Changing a nanobody against a structural head protein

The nanobody in this post covers a mixed surface on its target, a structural head protein. Strands offer leucine and isoleucine side chains, a helix adds more hydrophobic surface, and loops expose backbone for hydrogen bonding. Several lysines bring positive charge to the site.

Target sequence: MNSLAYKTTVVFGKTYRVTGNKAFISILDSRGNICFELNIAEKKACQPCNNFRRYCSGIGIAPGDLIKKILNSVN

Starting nanobody: QLQLVESGGGLVQPGGSLRLSCEASGFTSGFSLSGWYRQAPGKQRELVAYILRAGLANYADSVKGRFTISRDNAKNTVYLQMNSLRPEDTAIYYCAKMDLDSDGWTFLYWGKGTPVTVSS

This is the structural model for those sequences.
């Protein structure tokens, strides 16, 4: 993977990075862990990571809803 | 009910330009990701470009520098400006939009396609 353009956003007080290239779009947390990844070429999502799912459960939000908030909030 | 309608395709000479449009109707929520794919006869469908609602965009290497994807959120429309067209750009161009369910799985919607022919 070549160098990736990214944008950052803050949702519910946590910082996320949204990055992408011709193959993937990814949401990373502030530590660089993958929260969610979409295979653009195959139009298939990878499942949200277990840690991200646990975080969502702990704050009472569905993982897809948080992913949408993150993707819609980047500038 | 849910529809994506592509327009703007046609016959053009090499070096020419076309602007494709993809108008969404029947959608009740905004999509986070919109894209253009293309399929030449006998080949697999391939990504051309995608754009997030907020404007982050990426392109296939074969079109970078020649094509520009943009969006007008007020009109729920995504555009593909195609410049310096080459015969190898000949394909049916499909608009696509992604949505997610509450578990993070994706639903992908396709338009019917608009043909583009680049020929002398």
């Amino acid at each position: 993977m070549n160098s990736l353009a990214y944008k950052t956003t803050v949702v519910f007080g946590k910082t996320y990075r949204v990055t992408g290239n011709k193959a993937f779009i990814s949401i990373l947390d502030s530590r660089g862990n993958i929260c969610f990844e979409l295979n653009i070429a195959e139009k298939k999502a990878c499942q949200p990571c277990n840690n991200f799912r646990r975080y969502c459960s702990g704050i009472g939000i569905a993982p897809g809803d948080l992913i949408k908030k993150i993707l819609n909030s980047v500038n | 009910q849910l529809q994506l309608v592509e327009s703007g395709g046609g016959l053009v000479q090499p070096g020419g330009s076309l602007r494709l449009s993809c108008e969404a109707s029947g959608f009740t929520s905004g999509f986070s990701l919109s894209g253009w794919y293309r399929q030449a006869p006998g080949k697999q469908r391939e990504l051309v470009a995608y754009i997030l609602r907020a404007g982050l965009a990426n392109y296939a290497d074969s079109v970078k520098g020649r094509f520009t994807i943009s969006r007008d959120n007020a009109k729920n429309t995504v555009y593909l400006q195609m410049n310096s067209l080459r015969p190898e750009d000949t394909a049916i161009y499909y608009c696509a939009k992604m949505d997610l369910d509450s578990d993070g799985w994706t639903f992908l919607y396709w338009g019917k396609g608009t043909p583009v022919t680049v020929s002398s």

All structures and binding effects here are computed estimates that would need confirming by experiment. Each variant is made from, and compared with, the best design so far. Numbering is sequential along each chain, and CDR1 to CDR3 are the nanobody's binding loops.

With S32L in CDR1 and A57T in CDR2, the nanobody is predicted to bind as before. Leucine keeps the serine's contact with target L71 but cannot make its hydrogen bond to target N72. Position 57 has no steady contact either way, and the starting design stays.

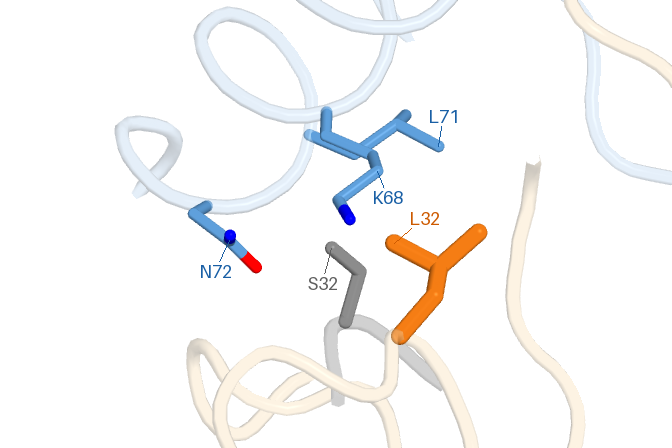
S32L beside target K68, L71 and N72, with the old side chain in gray, the new one in orange and target residues in blue. The close-ups each come from a single predicted structure, whose polar contacts are dashed; the text follows the consensus of the predictions, so the two can differ.

The predicted outcome of G30S in CDR1 is no real change in binding. Neither residue holds a steady contact with the target, so the added hydroxyl seems to have little to do. G30 stays.

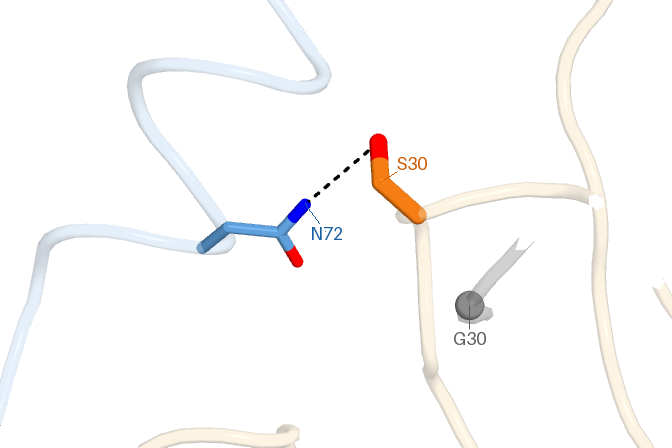
G30S with target N72.

Three CDR3 substitutions, S102T, W105G and T106L, greatly strengthen predicted binding. T102 keeps the backbone hydrogen bond to target G64 and adds packing against A62, while G105 gives up the tryptophan's contact with target Q47. L106 still meets target L38 and now also reaches K43 and K44, whose long hydrocarbon stems can suit a leucine. Binder F31 and L33 gain contacts too. No single substitution can take the credit, and all three carry forward.

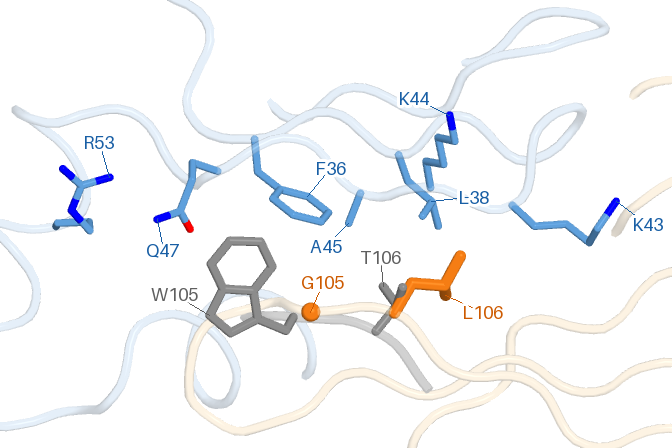
T106L and W105G with target F36, L38, K43, K44, A45, Q47 and R53.

Once G104F is introduced in CDR3, the modelled nanobody binds more loosely. Glycine only grazes the target, whereas phenylalanine lies against its P48, P63, G64 and I67. However, binder T102 loses its backbone hydrogen bond to target G64, suggesting that the ring displaces the loop. The glycine stays.

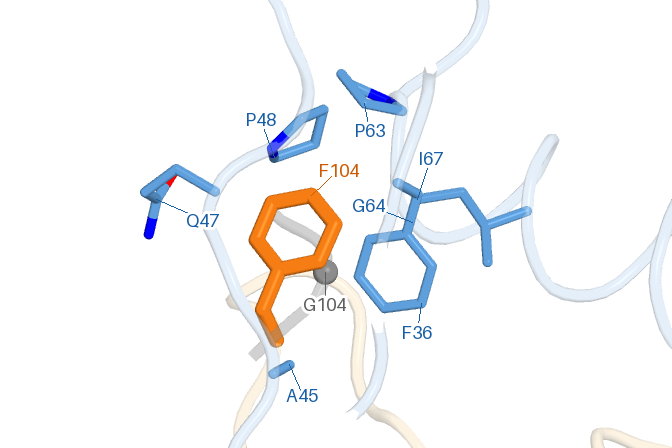
G104F with target F36, A45, Q47, P48, P63, G64 and I67.

The computed outcome of L106F with L108F, both in CDR3, is a loss of binding. F106 keeps target L38 and K43 and trades K44 for A45, while F108 still meets K43. The rigid rings may fit less comfortably than the leucines, and the pair is dropped.

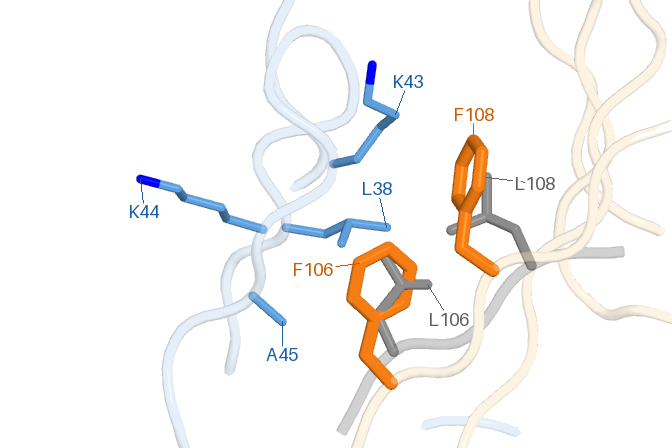
L106F and L108F with target L38, K43, K44 and A45.

Combining L33W in CDR1 with G104Q in CDR3 severely weakens predicted binding, and no reliable bound structure emerges. In the best design so far, L33 rests on target I25 and I40, and G104 lies close to the target surface. Crowding at either position is plausible, and neither substitution is kept.

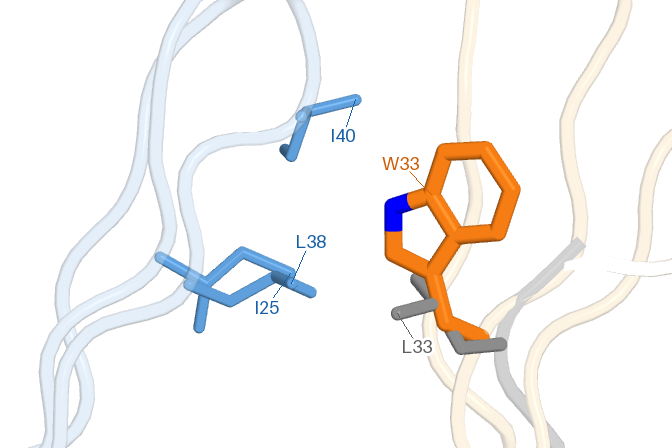
L33W with target I25, L38 and I40.

With Y50N in CDR2 and D99W and L106E in CDR3, the nanobody is predicted to bind far more loosely and cannot be placed with confidence. The substitutions remove a ring that covers target I25 and I40, a salt bridge to target K68, and a leucine against target L38. Any of these could matter, and the variant is discarded.

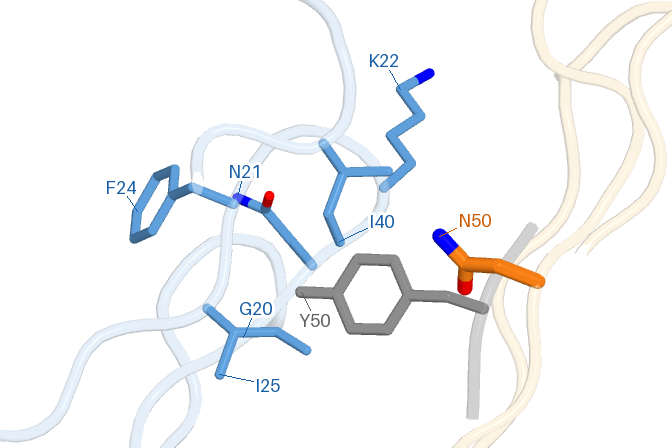
Y50N with target G20, N21, K22, F24, I25 and I40.

The expected result of L108G is essentially unchanged binding. Glycine loses most of the leucine's contact with target K43, but binder M98 picks up that lysine, which may compensate. The best design so far stands.

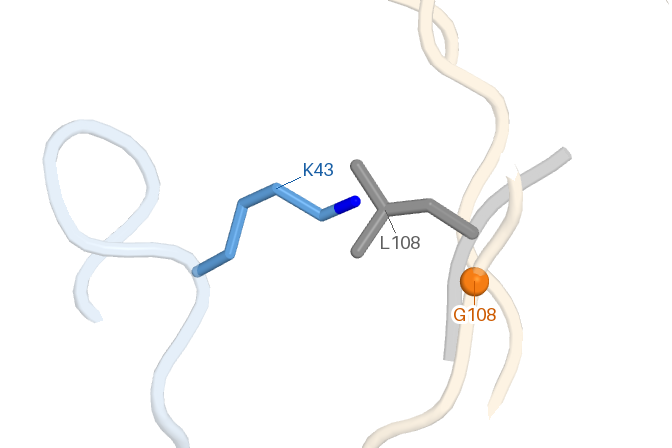
L108G with target K43.

Together, M98F and L108I in CDR3 strengthen predicted binding. Their partners stay the same, target I40 for position 98 and target K43 for position 108, so the contacts alone do not explain the gain. Stiffer hydrophobic side chains may fit this surface more snugly. Both carry forward.

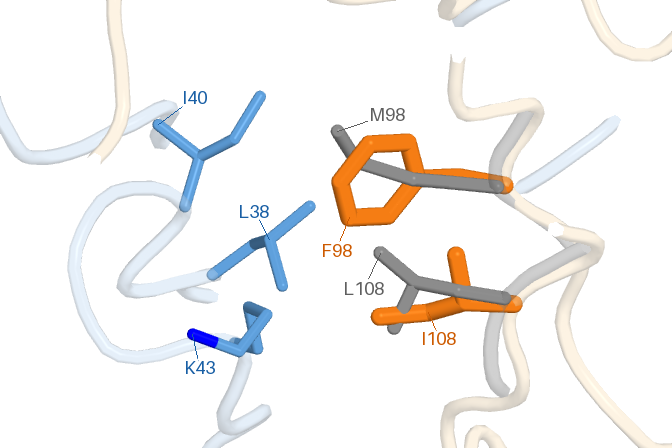
M98F and L108I with target L38, I40 and K43.

Once D101E and G104N enter CDR3, the computed binding is looser. Either acid at 101 merely brushes target G64, while N104 gains packing against target P48. Over in CDR1, G30 loses a backbone hydrogen bond to target N72, and F31 loses target K68 and L71, hinting that one loop disturbs the other. The pair is set aside.

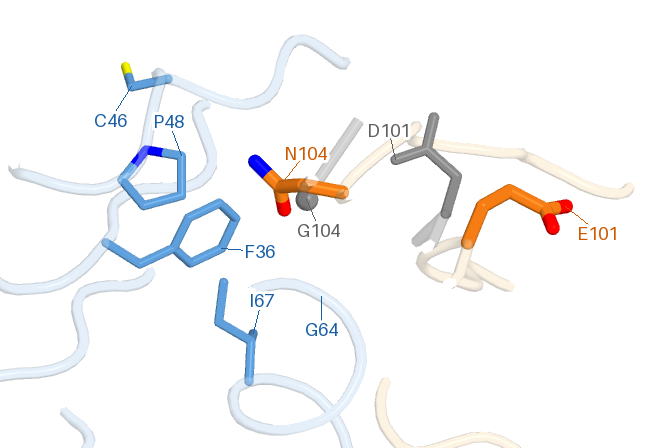
G104N and D101E with target F36, C46, P48, G64 and I67.

The predicted outcome of Y50F with D99S is a loss of binding. Phenylalanine still covers target I25 and I40 but lacks the hydroxyl, and the hydrogen bonds to the backbone of target N21 and F24 disappear. Serine gives up the salt bridge to target K68. Either polar loss could be responsible, and Y50 and D99 stay.

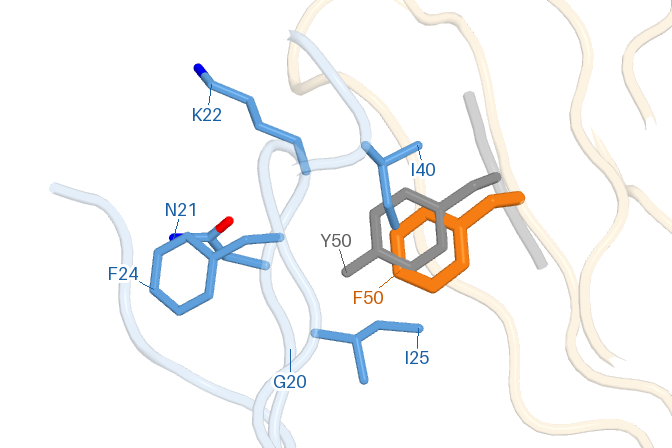
Y50F with target G20, N21, K22, F24, I25 and I40.

N58T in CDR2 preserves predicted binding. Threonine drops the asparagine's hydrogen bond to the backbone of target G20, keeps N21 and adds contact with K22. It looks like an even trade and is not carried forward.

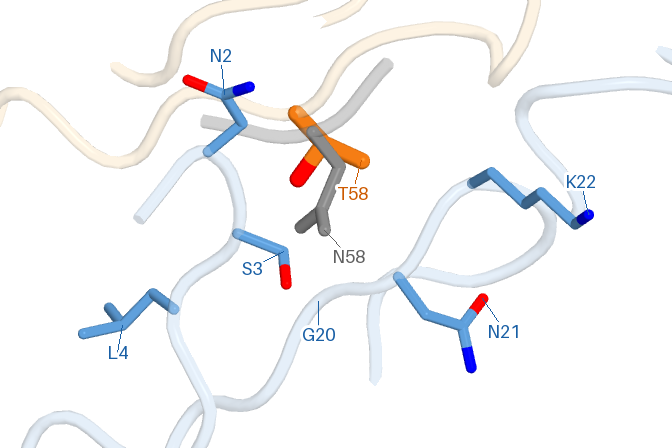
N58T with target N2, S3, L4, G20, N21 and K22.

With D99Q alone, the nanobody is expected to bind more loosely. Neutral glutamine loses the salt bridge to target K68 and finds no steady partner. As the serine and tryptophan variants also fare poorly, the negative charge probably matters here, and D99 remains.

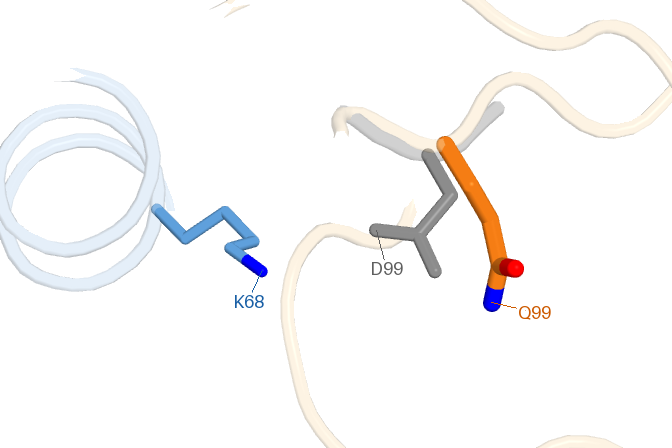
D99Q with target K68.

The modelled outcome of L100E in CDR3 is a large loss of binding. Leucine nestles against target F36, I67 and K68, while glutamate keeps only the I67 contact and the backbone hydrogen bond to K68. Binder F31 also loses its hold on the helix. Putting a charge in this hydrophobic patch is probably costly even with a lysine nearby, and L100 stays.

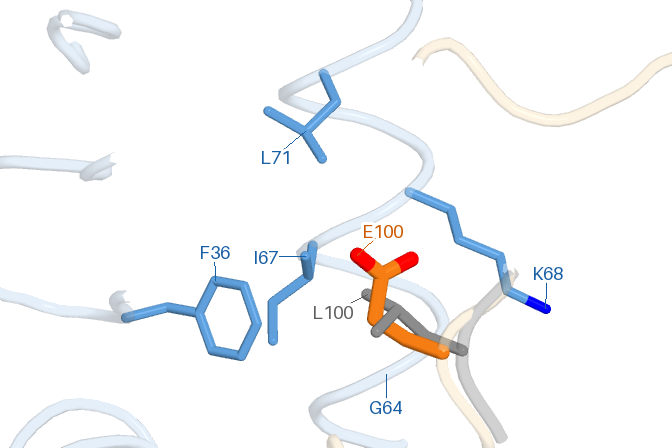
L100E with target F36, G64, I67, K68 and L71.

N58F, F98A and L100E together sharply weaken predicted binding, leaving no trustworthy bound structure. L100E may be enough to explain this, so we learn little about replacing N58 beside target N21 or taking the F98 ring off target I40. None is kept.

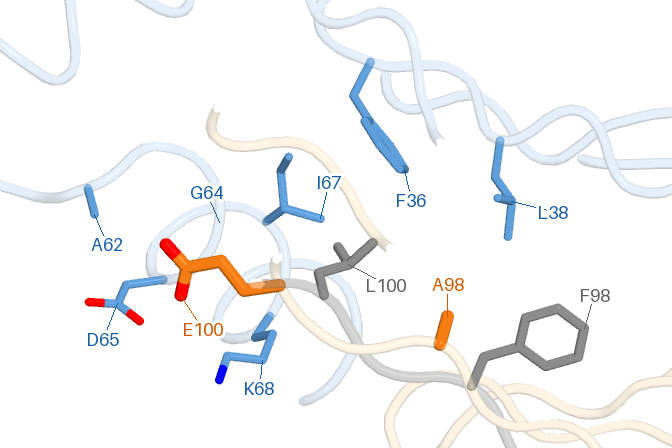
L100E and F98A with target F36, L38, A62, G64, D65, I67 and K68.

Once S32G is made in CDR1, the nanobody is predicted to bind more tightly. Glycine loses the serine's side-chain hydrogen bond to target N72 but keeps the backbone one, and binder L56 gains contact with target K7. The earlier leucine variant also loses that side-chain bond without apparent cost. The bond seems dispensable, and glycine's flexibility may help the loop settle. S32G carries forward.

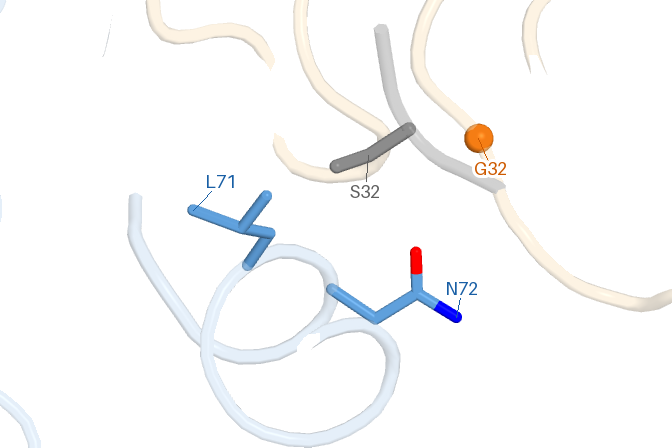
S32G with target L71 and N72.

The computed result of I108R is a loss of binding. Arginine still lies against target K43 and adds a hydrogen bond to the backbone of target I40, but binder Y37 loses target K43 and binder L100 loses target F36. A positive charge beside the lysine may outweigh the new bond. I108 stays.

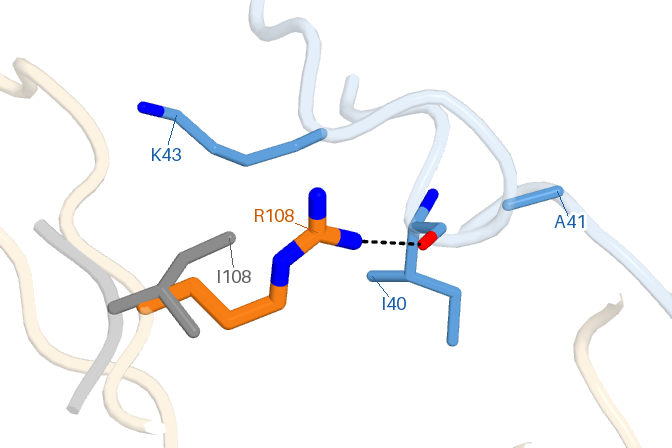
I108R with target I40, A41 and K43.

Combining F31L and L33F in CDR1 with Y50I in CDR2 greatly weakens predicted binding. L31 keeps target L71 but loses K68, and F33 trades target I40 for L38. I50 keeps target I40 but loses I25 and the hydrogen bond to N21. The damage may be spread across both loops, and the variant is dropped.

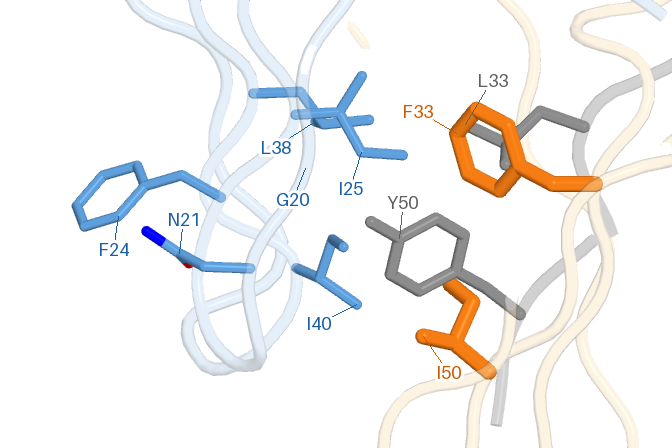
Y50I and L33F with target G20, N21, F24, I25, L38 and I40.

The best design overall carries S32G, M98F, S102T, W105G, T106L and L108I. It is predicted to bind far better than the starting nanobody, and its interface is modelled with confidence.

Final sequence: QLQLVESGGGLVQPGGSLRLSCEASGFTSGFGLSGWYRQAPGKQRELVAYILRAGLANYADSVKGRFTISRDNAKNTVYLQMNSLRPEDTAIYYCAKFDLDTDGGLFIYWGKGTPVTVSS

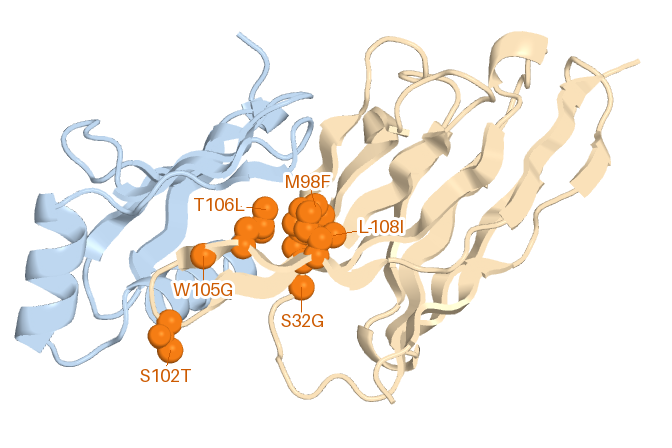
The final complex, with the target in pale blue, the nanobody in pale orange and side chains that differ from the start as orange spheres.

Against this target, the predictions favor well-fitted hydrophobic side chains. Binder L100 on target F36, I67 and K68 has the clearest individual support. Binder L33 and Y50 cover target I25 and I40, F98 joins them on I40, L106 spans target L38, K43 and K44, and F31 rests on the helix, although these positions are only tested in combinations. From the framework, binder Y37, L47 and W110 add contacts around target I40 and K43.

The predictions also favor a few polar anchors: aspartate at binder position 99 for target K68, probably tyrosine at 50 for the backbone of target N21, and backbone hydrogen bonds to target G64 and N72. Glycine is favored at binder position 32 and looks safest at 104, while 108 accepts leucine, isoleucine or even glycine. They argue against a negative charge at 100, a neutral residue at 99, arginine at 108, bulk at 104 and paired aromatic rings at 106 and 108, even where such a substitution adds a contact.